User: The target is the ABC-type transport auxiliary lipoprotein component domain-containing protein from Verrucomicrobiota.

Target sequence: MNRLPASRAASLLAVALTAAGCASYQLGPVNPAIPAGQAVEVGLFQNATPLPGLAESVNASIRRELQRDGTFALATADDGDVLLTGSIDTYRRSPVSFQPRDILTVRDFEVELITRVRAAEKATGQVLLDRELTGRTTVRLGGDLASAERQALPLLANDLAKQAVALLAEGGW

Starting nanobody, numbered sequentially: EVQLVESGGGVVQPGGSLRLSCVASRIIFSDDYFAWYRQTPGNQRDWLATITSKGRTYYADSVKGRFTVSRDNAKNTVYLQMNSLRPEDTALYYCRDLTFGYWGQGTLVTVSS

In silico complex, binder last:
Amino acid sequence: MNRLPASRAASLLAVALTAAGCASYQLGPVNPAIPAGQAVEVGLFQNATPLPGLAESVNASIRRELQRDGTFALATADDGDVLLTGSIDTYRRSPVSFQPRDILTVRDFEVELITRVRAAEKATGQVLLDRELTGRTTVRLGGDLASAERQALPLLANDLAKQAVALLAEGGW
Amino acid sequence: EVQLVESGGGVVQPGGSLRLSCVASRIIFSDDYFAWYRQTPGNQRDWLATITSKGRTYYADSVKGRFTVSRDNAKNTVYLQMNSLRPEDTALYYCRDLTFGYWGQGTLVTVSS
Repeated sequence: MNRLPASRAASLLAVALTAAGCASYQLGPVNPAIPAGQAVEVGLFQNATPLPGLAESVNASIRRELQRDGTFALATADDGDVLLTGSIDTYRRSPVSFQPRDILTVRDFEVELITRVRAAEKATGQVLLDRELTGRTTVRLGGDLASAERQALPLLANDLAKQAVALLAEGGW
Repeated sequence: EVQLVESGGGVVQPGGSLRLSCVASRIIFSDDYFAWYRQTPGNQRDWLATITSKGRTYYADSVKGRFTVSRDNAKNTVYLQMNSLRPEDTALYYCRDLTFGYWGQGTLVTVSS
């Protein structure tokens, strides 16, 4: 009878050892868990790129994503528990497709927004998140490049916001 | 590149008071959040107090009631008023901005007879 319980215990230990097989994770938990329902205050997002309007787009998208996600409350005054800030450092674009009859003319671009996102707990000074994120989208060059880029900004900001809120909600696991 | 400069450290007797200053430059001071920390040799920096952009304050239990953080936006300065000082308050005191995470160089406080 003990062999059956021992076999199940050994199987559970083997699964646990497999899950813990990432010994390189000796760093332990990087971020403590943030209790659900804590209020997040979206602070300054500095724009170091030549593209105007990024800071406002990113800030607005993060606020929308916090409300949509629902794990945290969105602070509307300075009474939030967590201060979320960032620096929008780099905008890149890369061709990903060309015109069917003119392979030297780009039709579609992948665009990337490289942003450092930081979260700090106000009442402890603890850094909960300090990561480089990359927002991505694909844009069709239908008219001029400036128009295509302006239309891409909300999409980049939305993608970045989803990543930032997901990391904040899943930190400390 | 944010620059934070602490001052006001020195030697004080137990039970005495001291006021630290942190002057910030190259940031939008009125929108930033600041915190005070202290560090003894061989230990991590301990959080003491936070002040928000609108003046809300938070304190560690170890200093609550003895220390007061304040700010003067016209002077781009954050203060730490330290009262009823004890020998265990002897440490290097740091200012930090919470928006970008920069540290000052620290100012030494020694509480001794």

All structures and binding effects here are computed rather than measured.

If we introduce p.Gly55Ala and p.Thr99Ile into the nanobody, should we expect it to improve?

Model: No, expect a large decline. The binder's Gly55, in CDR2, grazes target Asp78, while Thr99, in CDR3, rests against target Leu44 and Thr85 and hydrogen-bonds to the latter through its backbone. Both replacements add bulk, so crowding is possible, but the variant has no reliable placement to confirm it.

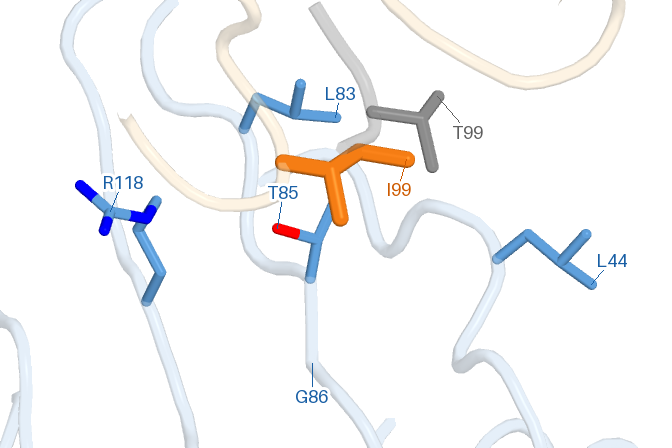
Position of p.Thr99Ile near target Leu44 and Thr85, with the old side chain gray, the new one orange and target residues blue. Dashes in these pictures mark polar contacts in a single prediction; the text follows the consensus of the predictions, so the two can differ.

User: The mutations p.Thr50Asp, p.Thr52Tyr, p.Lys54Arg and p.Leu98Ile would impair recognition. True?

Model: True, predicted recognition is severely impaired. In CDR2, Thr50 hydrogen-bonds to target Lys122's backbone, and Thr52 to target Asp78, which Lys54 also touches. Leu98 contributes little contact. The new arrangement is uncertain, but a charge and a large ring may suit the small threonine sites poorly.

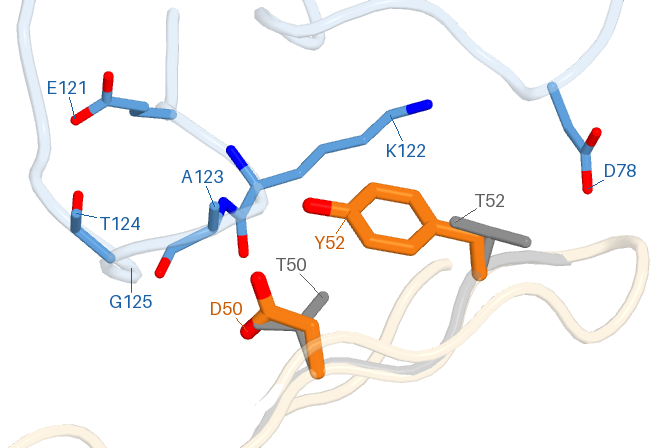
Mutations p.Thr52Tyr and p.Thr50Asp, laid onto the earlier pose near target Asp78 and Lys122.

User: Is the design with p.Arg56Lys and p.Phe100Gln a poorer binder than the baseline?

Model: Yes, it is predicted to be poorer. The binder's Arg56 lies against target Asp79, and Phe100 against Leu44. Lysine keeps the charge, whereas polar glutamine may cover a leucine less well. That is an inference, since no dependable complex emerges.

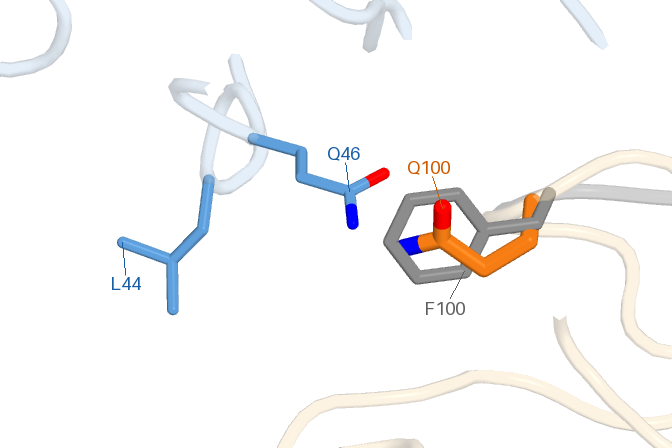
Mutation p.Phe100Gln beside target Leu44 and Gln46.

User: Would a design with p.Tyr58Gln, p.Arg96Lys, p.Leu98Ile and p.Phe100Leu outcompete the baseline?

Model: No, it would plausibly lose by a wide margin, and its docking is unresolved. It gives up the Tyr58 ring over target Lys122 and Ala123 and the Phe100 ring over Leu44. Lys96 also retains a positive charge that, in the baseline, sits near target Arg118. No single mutation can be blamed.

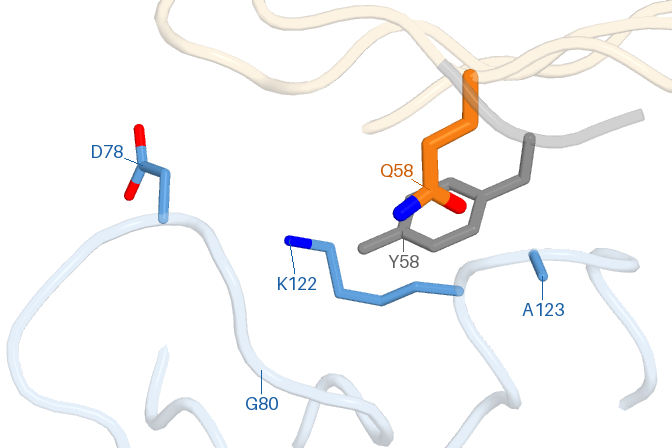
Mutation p.Tyr58Gln beside target Lys122 and Ala123.

User: Would you keep or drop p.Leu98Asp with p.Thr99Ser?

Model: Drop it; predicted binding suffers badly. The binder's Leu98 skims target Leu83, Thr85 and Arg118. Aspartate might pair with that arginine, but no trustworthy model shows this. A charge beside Leu83 could be costly, and serine lacks the methyl group Thr99 offers near Leu44.

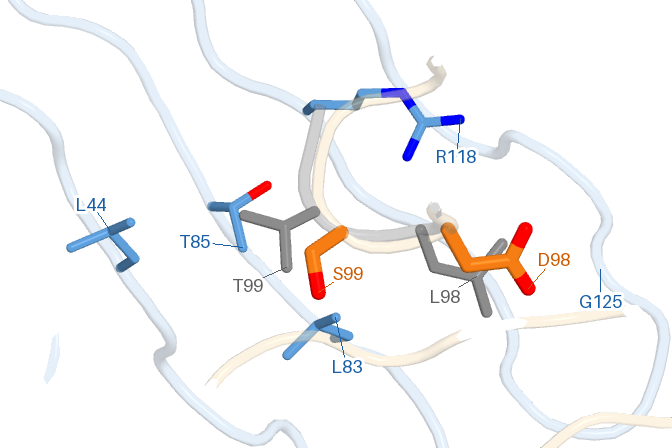
Mutations p.Thr99Ser and p.Leu98Asp, laid onto the earlier pose near target Leu44, Thr85 and Arg118.

User: Do p.Thr50Tyr and p.Leu98Ile give better affinity than the baseline has?

Model: No, predicted affinity is much poorer, with no settled binding geometry. The binder's Thr50 sits close enough to bond with target Lys122's backbone, so tyrosine may not fit. Ile98 also changes the branching near target Leu83, and its effect is inseparable.

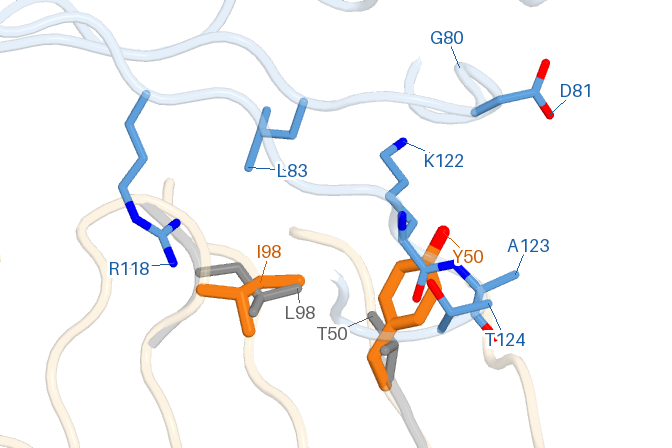
Mutations p.Thr50Tyr and p.Leu98Ile, laid onto the earlier pose near target Lys122 and Leu83.

User: Should we expect improvement from p.Tyr33Lys and p.Tyr58Arg?

Model: No, expect a steep decline. Tyr33, in CDR1, hydrogen-bonds to target Glu41 and contacts Leu83 and Lys122, which Tyr58 also flanks. Two new positive charges could repel that lysine, though the variant cannot be placed with confidence.

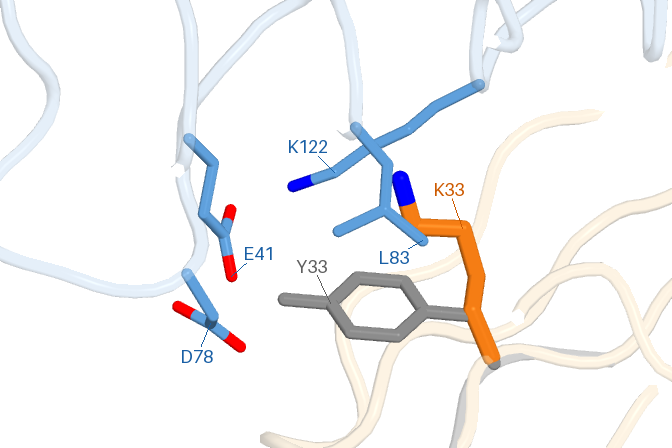
Mutation p.Tyr33Lys, laid onto the earlier pose near target Glu41, Leu83 and Lys122.

User: Together, p.Arg96His and p.Thr99Val would impair recognition. True?

Model: Not true; recognition is predicted to improve, making this the baseline. His96 only brushes target Arg118, perhaps easing charge repulsion. Val99, shaped like threonine but nonpolar, keeps the backbone bond to target Thr85 while losing contact with Leu44. New hydrogen bonds also join binder Tyr37 to target Thr124 and binder Phe100's backbone to target Arg116. Neither mutation earns sole credit.

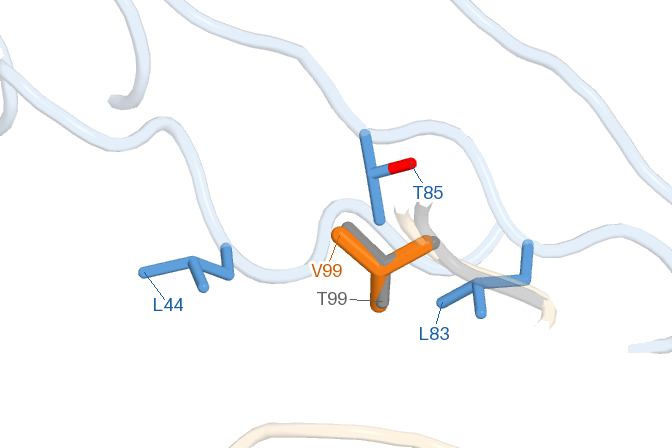
Mutation p.Thr99Val near target Leu44 and Thr85, with the old binder laid onto the new pose.

User: Is the design with p.Tyr33Asp and p.Lys54Arg a poorer binder than the baseline?

Model: Yes, far poorer in the predictions. Asp33 gives up tyrosine's hydrogen bond to target Glu41 and brings a like charge near it, although Lys122 offers an opposite one. Arg54 keeps the positive charge by target Asp78. Without a credible complex, the cause stays open.

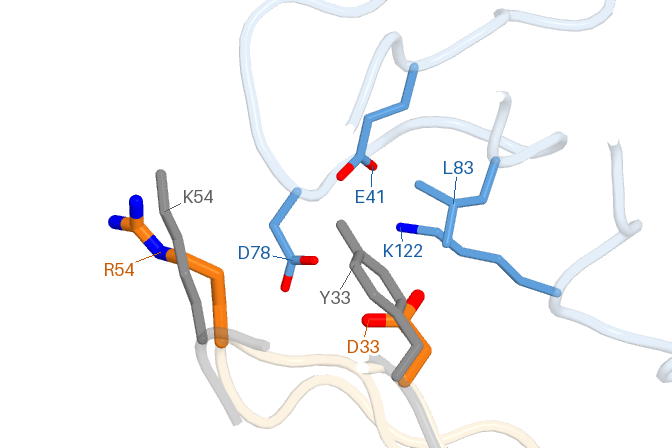
Mutations p.Tyr33Asp and p.Lys54Arg near target Glu41, Asp78 and Lys122.

User: Would p.Ile28Leu, p.Tyr58Lys, p.Leu98Tyr and p.Gly101Asn together outcompete the baseline?

Model: No, they would plausibly lose heavily. In the baseline, binder Ile28 contacts target Leu44, Leu98's backbone bonds to Arg118, and Gly101 grazes that arginine. The variant's contacts are unknown, but trading Tyr58's ring for a positive charge beside target Lys122 is one possible liability.

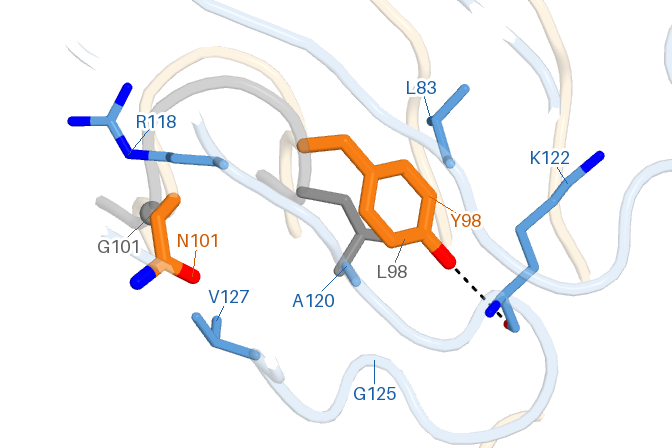
Mutations p.Leu98Tyr and p.Gly101Asn near target Leu83, Arg118 and Val127.

User: Would you keep or drop p.Lys54Arg with p.Gly101Phe?

Model: Either way; predicted binding hardly shifts, so the baseline stays. Arg54 meets target Asp78 as lysine does. Phe101 spreads over target Arg118, Ala120, Val127 and Asp130, well beyond glycine's reach. However, binder Asp31 leaves target Leu44 and Phe100 loses its bond to Arg116, which may offset the gain.

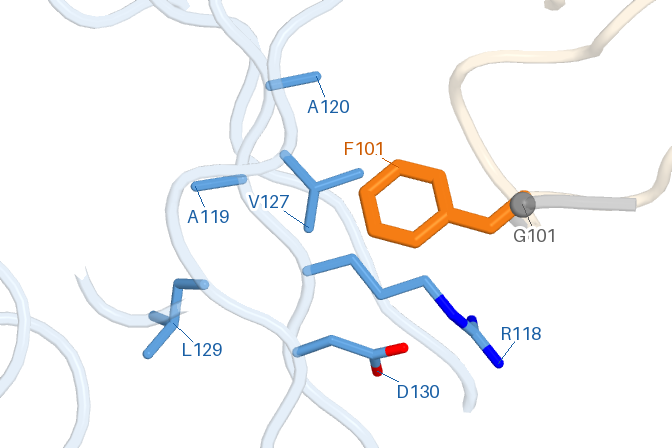
Mutation p.Gly101Phe among target Arg118, Ala120, Val127 and Asp130.

User: Do p.Asp32Ser, p.Tyr33Asp, p.Arg56Lys and p.Gly101Phe give better affinity than the baseline has?

Model: Yes, predicted affinity is better, and all four carry forward. The binder shifts, and Asp33 forms a salt bridge with target Lys122 and contacts Leu83, despite sitting near Glu41. Phe101 covers target Arg118 and Val127. Lys56 loses arginine's bond to target Asp78's backbone, while Thr52 switches its bond from Asp78 to Asp79. Position 32 has no steady contact, but removing its charge might help accommodate Asp33, which fares badly in the earlier combination.

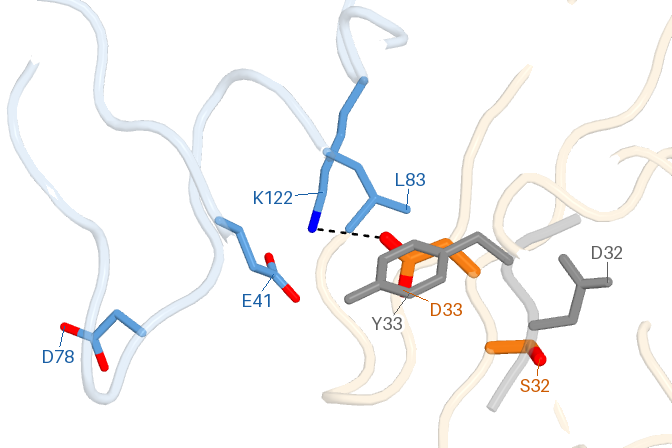
Mutations p.Tyr33Asp and p.Asp32Ser near target Glu41, Leu83 and Lys122.

User: If we introduce p.Leu98Trp and p.Phe101Ile, should we expect improvement?

Model: No, expect a large decline, with no convincing fit. Tryptophan may be too bulky where binder Leu98 skims target Leu83 and Thr85, and isoleucine lacks the flat face Phe101 presents to Arg118 and Val127.

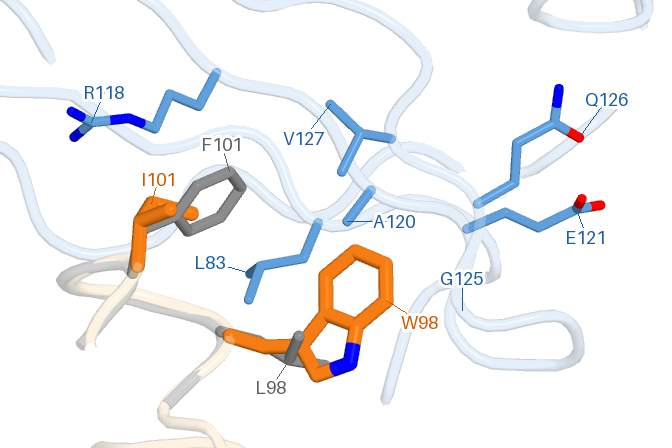
Mutations p.Leu98Trp and p.Phe101Ile, laid onto the earlier pose near target Leu83, Arg118 and Val127.

User: The pair p.Lys56Arg and p.Tyr58His would impair recognition. True?

Model: True, predicted recognition is greatly impaired. Yet binder residue 56 still grazes target Asp79, and His58 still lies against Lys122 and Ala123. The contacts do not explain the drop.

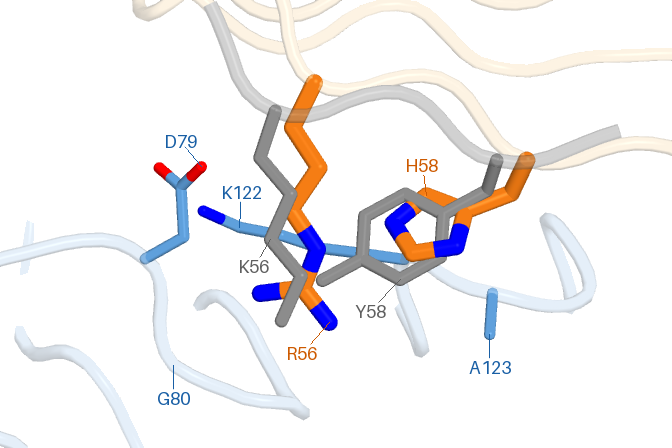
Mutations p.Tyr58His and p.Lys56Arg near target Asp79, Lys122 and Ala123.

User: Is the design with p.Lys54Arg and p.His96Arg a poorer binder than the baseline?

Model: No, it is a better predicted binder and becomes the baseline. Residue 54 moves from target Ala77 and Asp79 to Asp78, bonding through its own backbone. Thr52 regains its bond to Asp78, and binder Asp33 is no longer close to target Glu41. His96 has no steady contact, while the restored arginine brushes target Gly125 and Val127 without its earlier closeness to Arg118. Both arginines appear in less successful designs, so context probably matters.

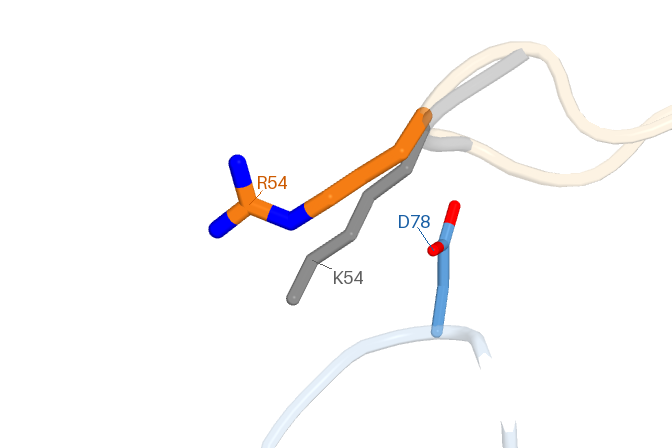
Mutation p.Lys54Arg beside target Asp78, with the old binder laid onto the new pose.

User: Would p.Asp33Tyr, p.Lys56Asn, p.Tyr58Gln and p.Phe101Ile together outcompete the baseline?

Model: No, they would plausibly fall far behind. They remove Asp33's salt bridge to target Lys122, Lys56's charge near Asp78 and Asp79, Tyr58's ring beside Ala123, and Phe101's ring over Arg118. Any of these might matter, and no stable placement distinguishes them.

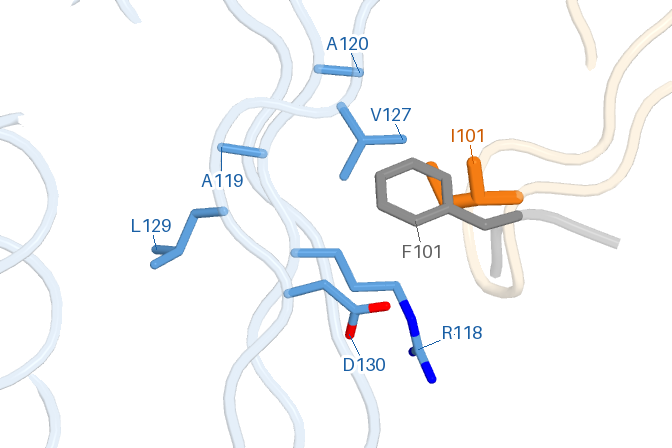
Mutation p.Phe101Ile near target Arg118, Ala120, Val127 and Asp130.

User: Would you keep or drop p.Thr52Arg with p.Phe100His?

Model: Drop it; predicted binding suffers sharply, and the geometry is unclear. Binder Thr52 fits between target Asp78 and Lys122, where arginine could crowd or repel the lysine despite the neighboring acid. Histidine is also more polar than Phe100, which covers target Leu44 and Gln46.

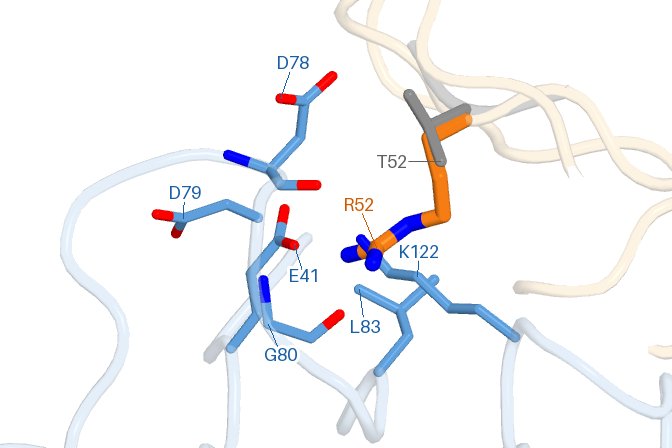
Mutation p.Thr52Arg, laid onto the earlier pose near target Asp78 and Lys122.

User: Do p.Ile28Val and p.Tyr58Phe give better affinity than the baseline has?

Model: No, predicted affinity is much poorer, with no dependable pose. Binder Ile28 only grazes target Leu44, and phenylalanine retains the ring Tyr58 sets against Lys122 and Ala123. Tyrosine's hydroxyl may matter, but the known contacts do not account for this loss.

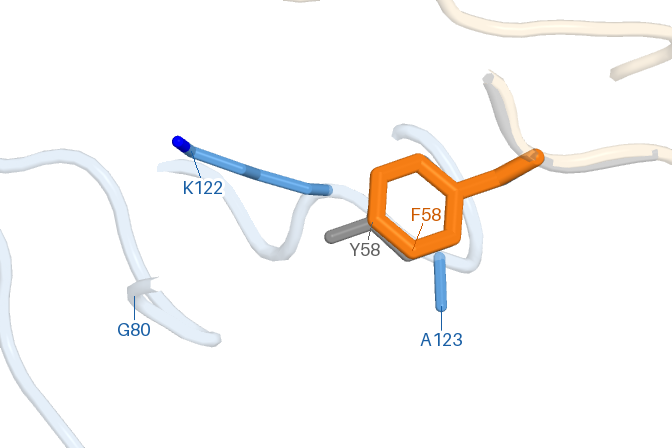
Mutation p.Tyr58Phe, laid onto the earlier pose near target Lys122 and Ala123.

User: Which design is best overall, and what does this target want?

Model: The best carries p.Asp32Ser, p.Tyr33Asp, p.Lys54Arg, p.Arg56Lys, p.Thr99Val and p.Gly101Phe, with Arg96 restored. It is predicted to bind far better than the start, with a moderately confident interface.

Its sequence: EVQLVESGGGVVQPGGSLRLSCVASRIIFSDSDFAWYRQTPGNQRDWLATITSRGKTYYADSVKGRFTVSRDNAKNTVYLQMNSLRPEDTALYYCRDLVFFYWGQGTLVTVSS

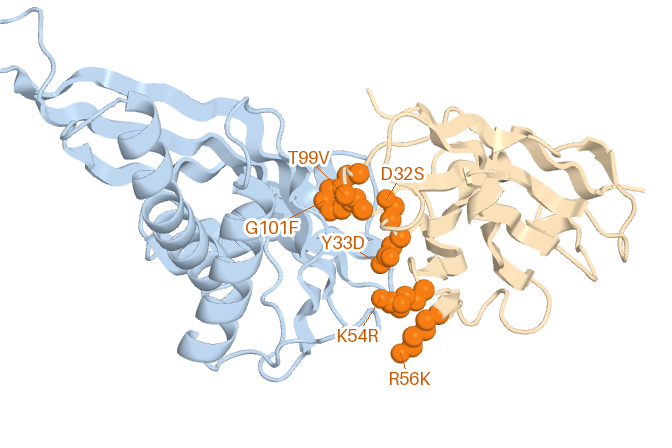
The whole final complex, with the target pale blue, the binder pale orange and side chains differing from the start as orange spheres.

The predictions favor surrounding target Lys122 with an acid at binder position 33, small threonines at 50 and 52, and tyrosine at 58. Framework Tyr37 and Trp47 hold the adjoining target loop through Gly125, while Thr52 and Arg54 engage target Asp78.

In CDR3, they favor nonpolar side chains: Leu98 against target Ala120, compact Val99 with its backbone bonded to Thr85, Phe100 over Leu44 and Gln46, and Phe101 across Arg118, Ala120, Val127 and Asp130.

They disfavor bulk at binder positions 50 and 52, added positive charge around target Lys122, and replacing Tyr58, Leu98 or either CDR3 phenylalanine. Every design combines mutations, so these preferences are inferred from combinations and may depend on their neighbors.